Nanobody replacements against a bacterial YbjN domain-containing protein

Target sequence: MRTKEDVEQYLIDLDTDYEVVDEGLYRLIDDVQDVEDIFVHVTGPLVIFSVRLMKVPTHNIEAFYRKLLELNATALVAGAYGIDGNDVMITDTLQLENLDYNEFLASIESLAMAINEHYPMLKKMTAQ

Starting nanobody, numbered sequentially along its chain: QVQLAESGGGLVQAGGSLRLSCAASGRTSLIYKMGWFRQAPGKERDFVAGIYIGSGRTYYADSVKGRFTITRDNYKNTLYLQMDSLKPEDTAVYYCKGDYWNLETLFPSDVWGQGTLVTVSS

Modelled complex:
Amino acid sequence: MRTKEDVEQYLIDLDTDYEVVDEGLYRLIDDVQDVEDIFVHVTGPLVIFSVRLMKVPTHNIEAFYRKLLELNATALVAGAYGIDGNDVMITDTLQLENLDYNEFLASIESLAMAINEHYPMLKKMTAQ
Amino acid sequence: QVQLAESGGGLVQAGGSLRLSCAASGRTSLIYKMGWFRQAPGKERDFVAGIYIGSGRTYYADSVKGRFTITRDNYKNTLYLQMDSLKPEDTAVYYCKGDYWNLETLFPSDVWGQGTLVTVSS
């Protein structure tokens, strides 16, 4: 059975900088200027991976939302795009009890891949 | 839950200096990043400078590098922007932004101050 302490060990094994924002809440540090960092949150029986990717645009919103749904269907290894207020988010939710390092790593890599490959295209859509 | 209040704006001659302050109040322990943005009349709000609270790492827009310095007083929960070698194009309303973990949504959120006007005369 996995615990918060196992997740902390996974963060150490990941060998990337992170900070403890609050108990069970970790921010993976990345110096990429316009892109938000990945958060890992151990809360009850869950481990939630999230990133706030960008603001929802003020125009072309129907095409933009359609694109997010298309990416959810075909282009994310793990997690899903969502909307929280005016923020576009990506989240992946796993159960803590059976979380091994391979699953932990897969979630991190999925979000990182989405940031690197999807964000430039999505940002270009908001310029139109 | 988190509130920001800017101060220190005013009128200054080109080449002069000004120091802006941003006092954070409320549930400030969950703020992980703070920064300054500015908006000139008829223009979009532009990034100026930011600081990560935990690491202390700072970053700046190219247009202000070497002239502006962002700092934070750990004791007072106050963010500062020291603006030196001011130019007329620095004229704008300056906004403080805080990024924090929102305990109600379990997701990052942001908050803005009301802004403080900086006017740089030639």

All structures and binding effects described here are predicted by computation rather than measured in a laboratory.

1. Do p.Tyr52Lys in CDR2 and p.Phe107Pro in CDR3 reduce the binder's predicted hold on the target? Yes, greatly. In the parent sequence, Tyr52 rests against target Arg27 and hydrogen-bonds to Asp37, while Phe107 covers target Ser50, Val51, Arg52, Asp84 and Met89. The variant has no reliable pose. Lysine may be repelled by Arg27, and proline may distort the loop.

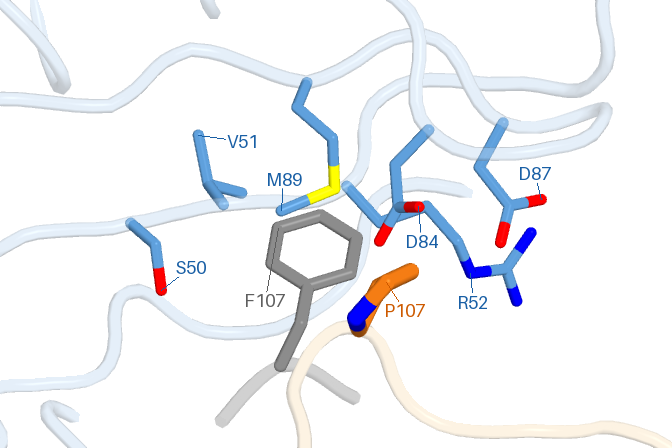
Close-up of p.Phe107Pro by target Ser50, Arg52 and Met89, with the old side chain gray, the new one orange and target residues blue. Here and below, any dashes link polar atoms that lie close in one sampled model; the text counts only contacts that most of the models share.

2. What is the expected binding outcome of p.Tyr32Met in CDR1 with p.Tyr52Phe and p.Arg57Tyr in CDR2? Probably much diminished binding. The binder gives up Tyr32's ring against target Arg27 and Phe39, its hydroxyl bond to target Arg52, Tyr52's bond to target Asp37, and Arg57's salt bridges to target Asp17 and Asp31. No dependable complex emerges, so these losses cannot be weighed separately.

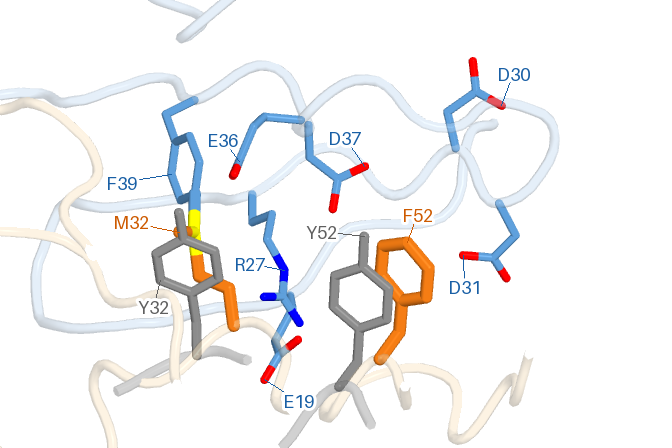
The sites of p.Tyr32Met and p.Tyr52Phe, with target Arg27, Asp37 and Phe39.

3. With p.Phe107Tyr and p.Asp110Tyr in CDR3, is the binder predicted to hold on more firmly? No, far less firmly. The first adds a hydroxyl to a closely packed ring, and the second removes salt bridges to target Arg52 and Lys55. Two nearby tyrosines may be hard to accommodate, but the variant's placement is too uncertain to tell.

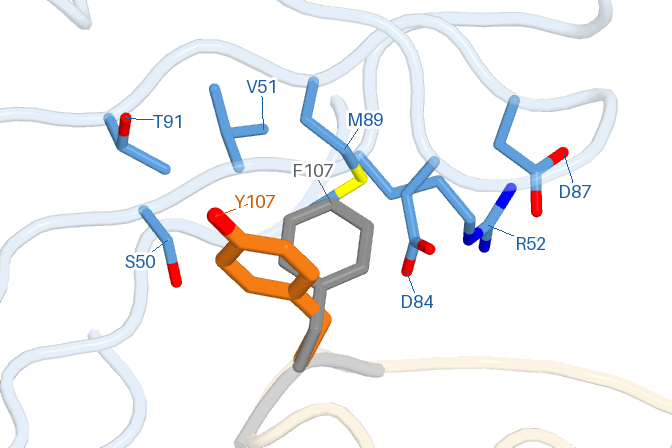
A view of p.Phe107Tyr near target Ser50, Asp84 and Met89.

4. How is binding expected to compare with the parent sequence after p.Trp101Tyr and p.Phe107Ser in CDR3? It is likely improved. Tyr101 retains tryptophan's packing on target Leu25, Phe39 and His41 and adds a hydrogen bond to His41. Ser107 only grazes phenylalanine's patch, but binder Leu106, Pro108 and Asp110 gain packing on target Ile48, Met89 and Arg52, respectively. The loop may fit better overall, although CDR2 loses bonds to target Asp37 and Asp17. Both replacements enter the parent sequence.

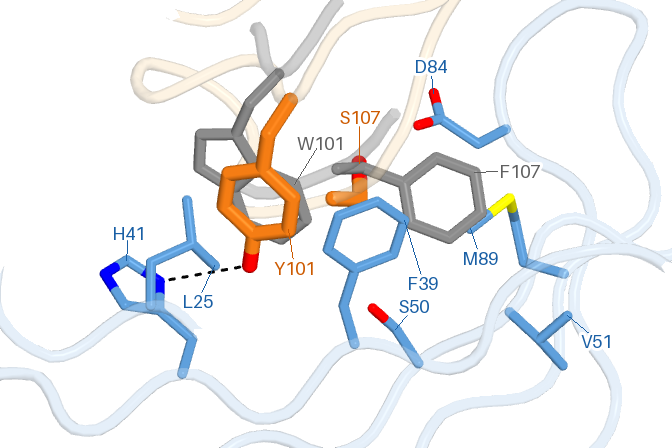
The replacements p.Trp101Tyr and p.Phe107Ser among target Leu25, Phe39, His41 and Met89.

5. Is a variant with p.Asp99His and p.Ser109Gly in CDR3 predicted to bind less well than the parent sequence? Yes, much less well. Both positions engage target Arg52. His99 offers a hydrogen bond where aspartate made a salt bridge, and Gly109 loses serine's backbone hydrogen bond. Glycine has the same backbone groups, so that loss may reflect a more mobile loop.

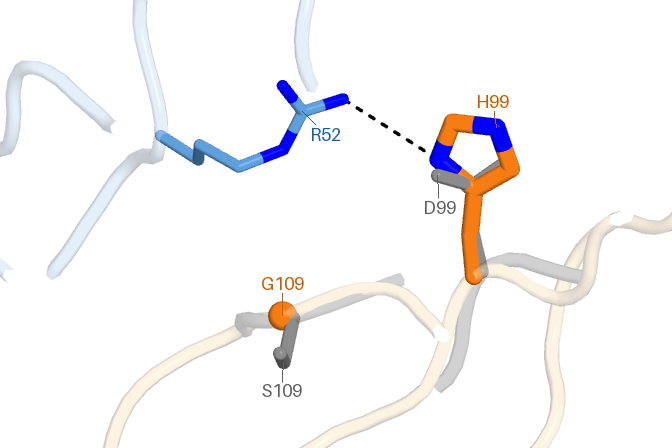
The replacements p.Asp99His and p.Ser109Gly beside target Arg52.

6. Is any binding benefit predicted from p.Tyr101Met and p.Leu106Asn in CDR3? None, as the pair is a major liability. Methionine lacks the ring and hydroxyl that Tyr101 presents to target Leu25, Phe39 and His41, and polar asparagine is an unlikely substitute for leucine against target Ile48. Poorer hydrophobic packing could explain why no convincing pose is found.

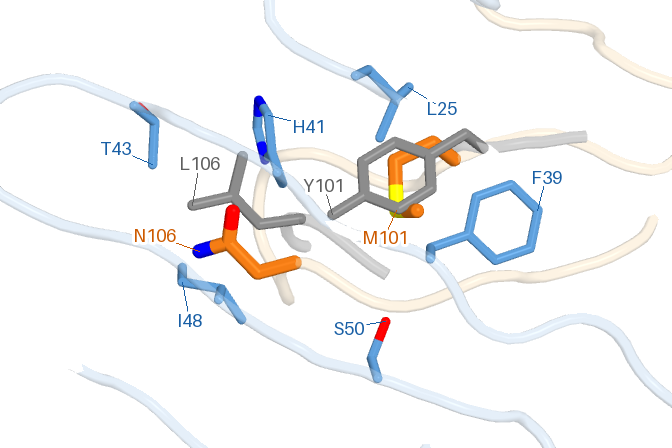
Close-up of p.Tyr101Met and p.Leu106Asn with target Phe39, His41 and Ile48.

7. Do p.Ser29Met in CDR1 and p.Tyr101Glu and p.Pro108Leu in CDR3 weaken the modelled hold? Yes, severely. Ser29 only brushes target Val21, but the other two positions are closely engaged. Glutamate brings charge to Tyr101's largely nonpolar site, and leucine removes a rigid proline lying against target Phe39, Val51, Arg52 and Met89. Either could account for the lack of a trustworthy pose.

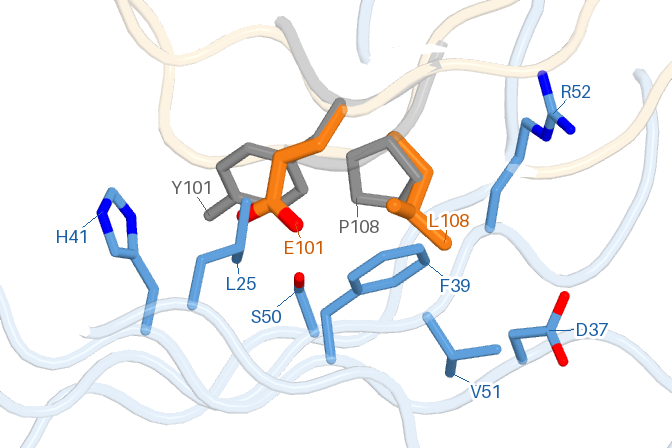
The replacements p.Pro108Leu and p.Tyr101Glu near target Leu25, Phe39 and Arg52, with the variant laid onto the parent's pose.

8. What binding outcome is expected from p.Tyr32Pro in CDR1, p.Ser55Trp in CDR2 and p.Asp110Ser in CDR3? Probably far weaker binding, with no clear docking position. Proline removes the aromatic ring from target Arg27, Asp37 and Phe39. Bulky tryptophan displaces a serine that hydrogen-bonds to target Asp31, and Ser110 cannot form aspartate's salt bridges to target Arg52 and Lys55. All three loops are affected, leaving the cause unresolved.

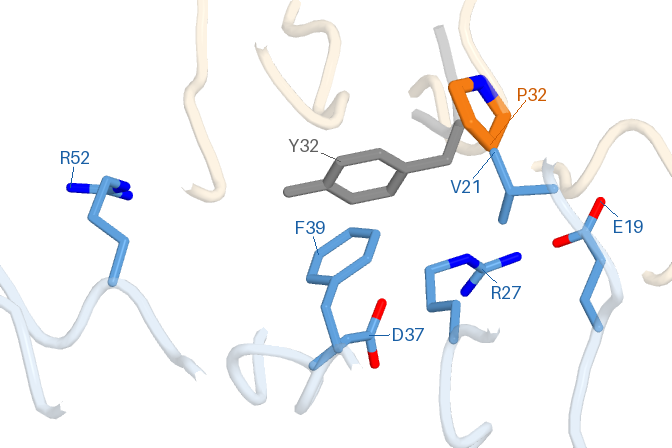
A view of p.Tyr32Pro with target Arg27, Asp37 and Phe39.

9. If CDR3 carries p.Tyr101Arg and p.Leu103Phe, is the predicted grip firmer? No, it is much looser, and the binder cannot be placed with confidence. Leu103 makes only glancing contact with target Asp22 and His41, so the likelier cause is trading Tyr101's ring for a flexible, charged chain beside target Leu25 and Phe39. Crowding by Phe103 remains possible.

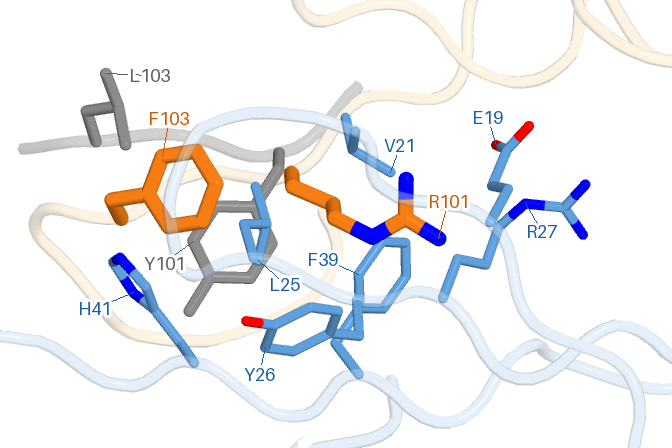
The replacements p.Tyr101Arg and p.Leu103Phe near target Leu25, Phe39 and His41, with the variant superimposed on the parent's pose.

10. Relative to the parent sequence, what is expected of p.Tyr32Arg in CDR1, p.Gly54Arg in CDR2 and p.Leu103Pro in CDR3? Binding is likely to be greatly impaired. Arg32 puts positive charge where tyrosine lay against target Arg27, which may cause repulsion. Gly54 only skims target Glu19 and Leu103 is also peripheral, although proline could bend CDR3. Without a credible pose, these explanations remain tentative.

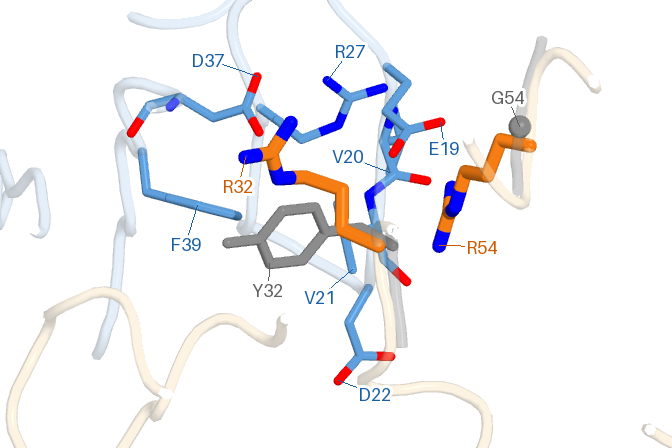
The replacements p.Tyr32Arg and p.Gly54Arg near target Glu19, Arg27 and Phe39, with the variant overlaid on the parent's pose.

11. Would p.Tyr52Phe in CDR2 with p.Ser109Arg in CDR3 make the binder bind less well? No, it is predicted to bind about as well. Phe52 keeps tyrosine's contact with target Asp31 but leaves Arg27. Arg109 preserves the backbone hydrogen bond to target Arg52 and adds a salt bridge to Asp84. The gain and loss may cancel, or both may matter little. The parent sequence stays unchanged.

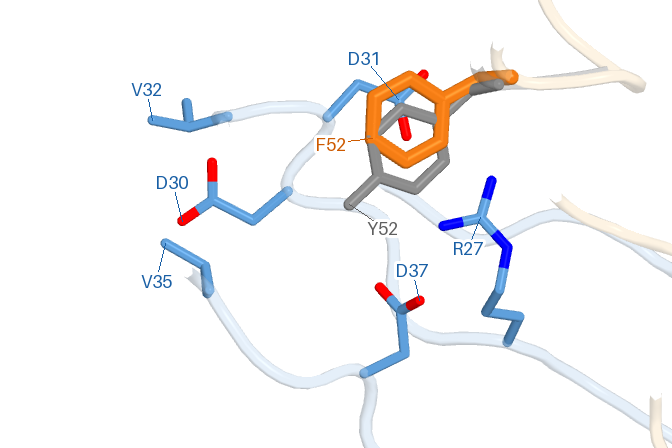
Close-up of p.Tyr52Phe beside target Arg27, Asp31 and Asp37.

12. Is there any binding benefit from p.Ser29Asn in CDR1 and p.Asp110Tyr in CDR3? Yes, a benefit is predicted. Asn29 lightly touches target Asp22 as well as Val21. Tyr110 gives up the salt bridges to target Arg52 and Lys55, but still lies against Arg52 and reaches Asp87 with both packing and a hydrogen bond. The same tyrosine appears in round 3, so its value probably depends on its companions, such as serine rather than tyrosine at 107. Both replacements are carried forward.

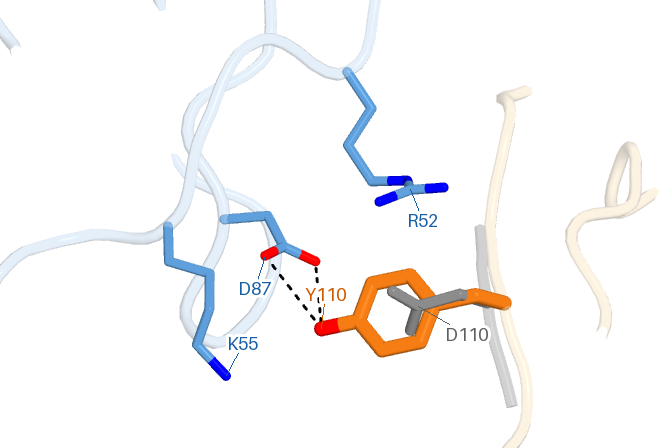
A view of p.Asp110Tyr with target Arg52, Lys55 and Asp87.

13. Do p.Lys33Arg in CDR1 and p.Ser107Leu in CDR3 loosen the predicted hold? No, it is essentially unaffected. Where lysine just reaches target Asp37, Arg33 forms salt bridges to Glu36 and Asp37, but it also approaches the positive target Arg52. Leu107 packs more fully than serine on target Asp84 and Met89, while binder Pro108 loses its packing on Arg52. These effects may offset one another, and neither replacement is kept.

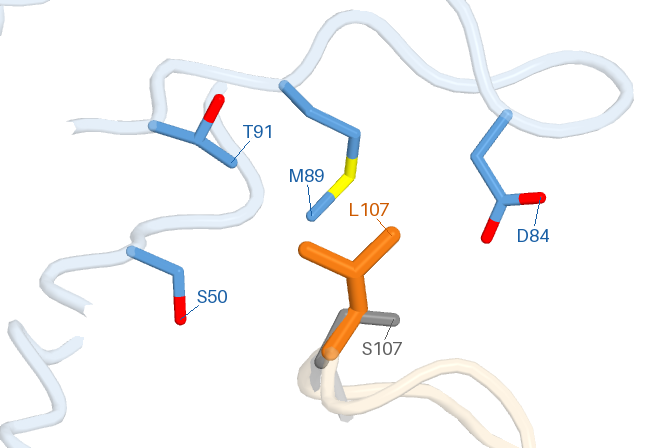
The site of p.Ser107Leu, with target Ser50, Asp84 and Met89.

14. What is the expected outcome of p.Tyr59Ser in CDR2 with p.Tyr101Ile in CDR3? Probably much poorer binding. The binder adopts a different pose, in which Ser59 lacks tyrosine's contact with target Gln33. Ile101 touches target His41 and Ile48 but loses Leu25, Phe39 and the hydrogen bond. This suggests that hydrophobicity alone is not enough at 101, though the loss at 59 may contribute.

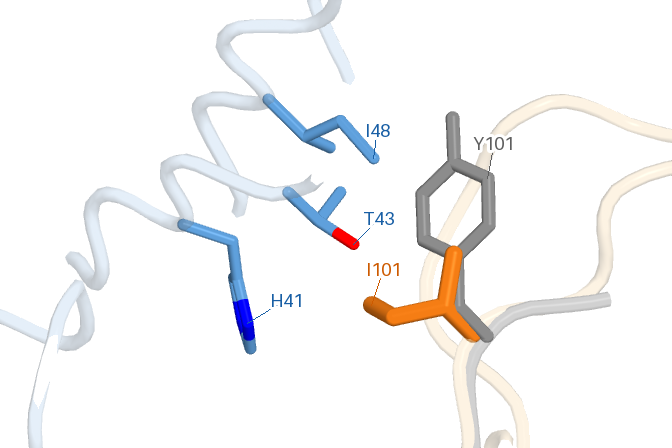
The replacement p.Tyr101Ile near target His41, Thr43 and Ile48, with the old binder laid onto the new pose.

15. Given p.Tyr32Lys in CDR1 and p.Tyr59Trp in CDR2, would the modelled hold be firmer? No, far weaker. Lys32 leaves target Arg27 and Phe39 for Val21, and Trp59 contacts target Asp31 instead of Gln33. Binder Lys33 gains a salt bridge and Phe47 and Tyr52 gain packing, but Ser55 loses its bond to target Asp31 and Pro108 its packing on target Arg52. The new contacts apparently cannot make up for these losses and the missing ring at 32.

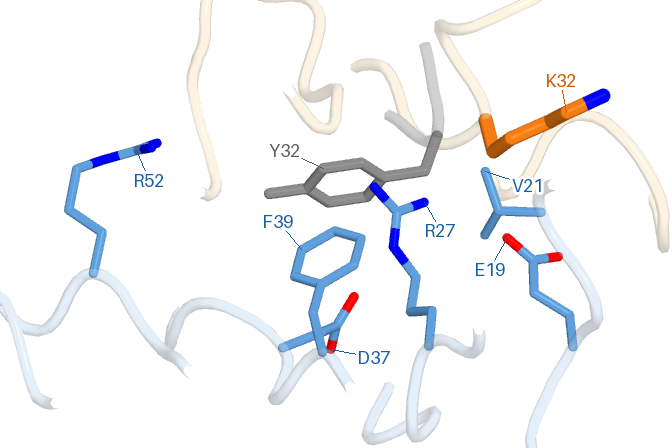
Close-up of p.Tyr32Lys with target Val21, Arg27 and Phe39.

16. How are p.Tyr59Phe in CDR2 and p.Tyr101Arg and p.Tyr110Met in CDR3 expected to compare with the parent sequence? Binding is likely much impaired, and no reliable pose is found. Phe59 retains a ring that could meet target Gln33. The larger chemical changes remove Tyr101 from target Leu25, Phe39 and His41, and Tyr110 from target Arg52 and Asp87. Losing both CDR3 rings and their hydrogen bonds is the likelier explanation.

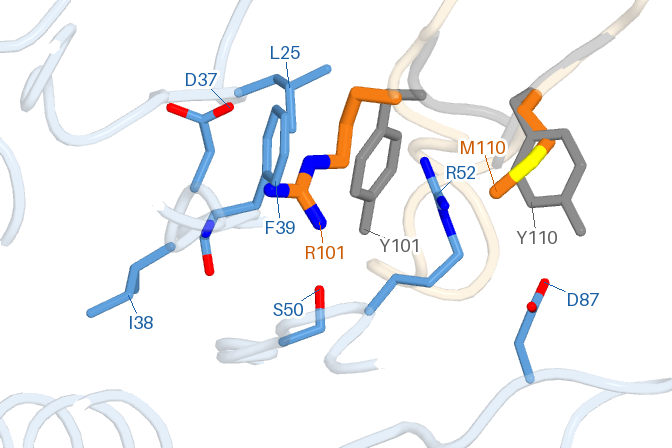
The replacements p.Tyr101Arg and p.Tyr110Met near target Phe39, Arg52 and Asp87, with the variant placed on the parent's pose.

17. Would a variant with p.Tyr32Trp and p.Lys33Arg in CDR1 and p.Gly54Lys in CDR2 bind less well? No, it is predicted to bind better. Trp32 keeps target Arg27 and Phe39 and extends to Val21. Lys54 lies along target Glu19, which glycine hardly reached, and hydrogen-bonds to the Val20 backbone. Arg33 only grazes target Glu36, while binder Tyr110 gains a hydrogen bond to target Lys55. These gains seem to outweigh the contacts that binder Tyr52 and Ser55 lose with target Asp31, and Pro108 with target Arg52. All three replacements join the parent sequence.

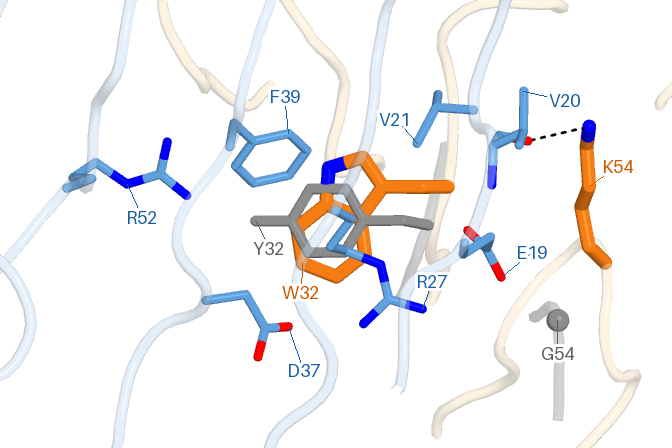
The replacements p.Tyr32Trp and p.Gly54Lys among target Glu19, Val20, Val21, Arg27 and Phe39.

18. Is any binding benefit predicted from p.Leu30Ile and p.Trp32Tyr in CDR1 with p.Tyr101Trp in CDR3? None, and the predicted penalty is large. Ile30 adds target Val21 to leucine's contact with Asp22, and both exchanged rings keep their packing partners. However, Trp101 lacks tyrosine's hydrogen bond to target His41, and binder Asn29 loses one to target Asp22. Those bonds may matter, but the contacts do not fully explain so large a drop.

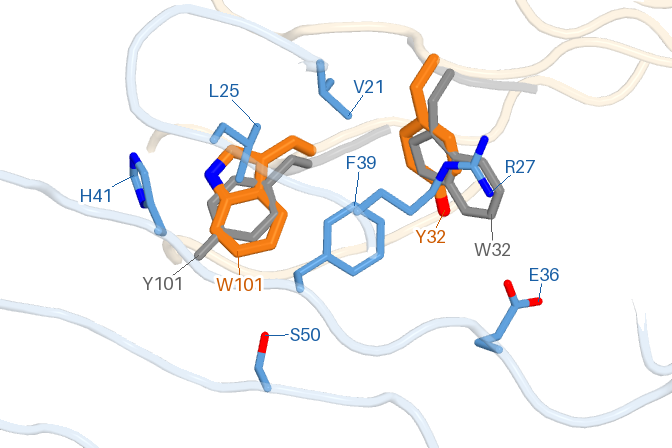
The replacements p.Trp32Tyr and p.Tyr101Trp with target Val21, Arg27, Phe39 and His41.

The best design is the one from round 17, carrying p.Ser29Asn, p.Tyr32Trp, p.Lys33Arg, p.Gly54Lys, p.Trp101Tyr, p.Phe107Ser and p.Asp110Tyr. It has a confidently modelled interface and is predicted to bind far better than the starting nanobody.

Final sequence: QVQLAESGGGLVQAGGSLRLSCAASGRTNLIWRMGWFRQAPGKERDFVAGIYIKSGRTYYADSVKGRFTITRDNYKNTLYLQMDSLKPEDTAVYYCKGDYYNLETLSPSYVWGQGTLVTVSS

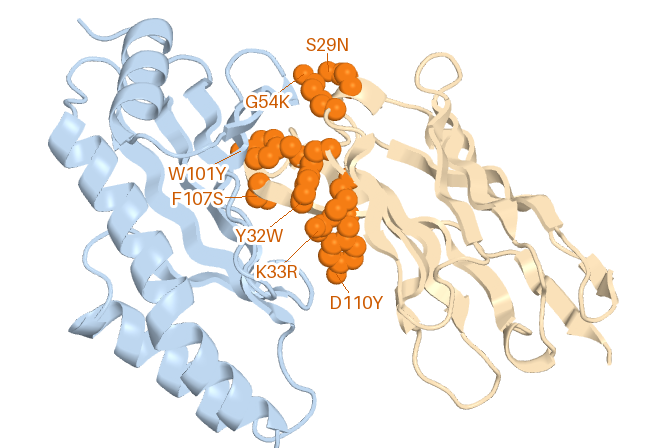
The whole final complex, with the target pale blue, the binder pale orange and the side chains that differ from the start shown as orange spheres.

The predictions favor a binder that covers the target's strands around Phe39 with aromatic rings and adds well-placed hydrogen bonds. Since replacements always come in groups, each preference is an inference. Binder position 101 favors tyrosine, which packs on target Leu25, Phe39 and His41 and bonds to His41. Position 32 favors a large aromatic, with tryptophan spanning target Val21, Arg27 and Phe39. Tyrosine at 110, with a small serine at 107, reaches target Arg52, Lys55 and Asp87.

Around these rings, the predictions favor keeping binder Pro108 against target Phe39, Val51 and Met89 with its backbone bonded to Arg52, Leu106 against target Ile48, and Tyr52 against target Arg27. Binder Lys54 suits the strand at target Glu19 and Val20, while binder Asn29 and Leu30 meet target Asp22.

The choices to avoid are non-aromatic residues at 32 or 101, which appear only in variants predicted to bind far worse. New prolines in the binding loops and the joint replacement of Asp99 and Ser109 also fare poorly. Extra salt bridges from positions 33 or 109 bring no evident predicted gain.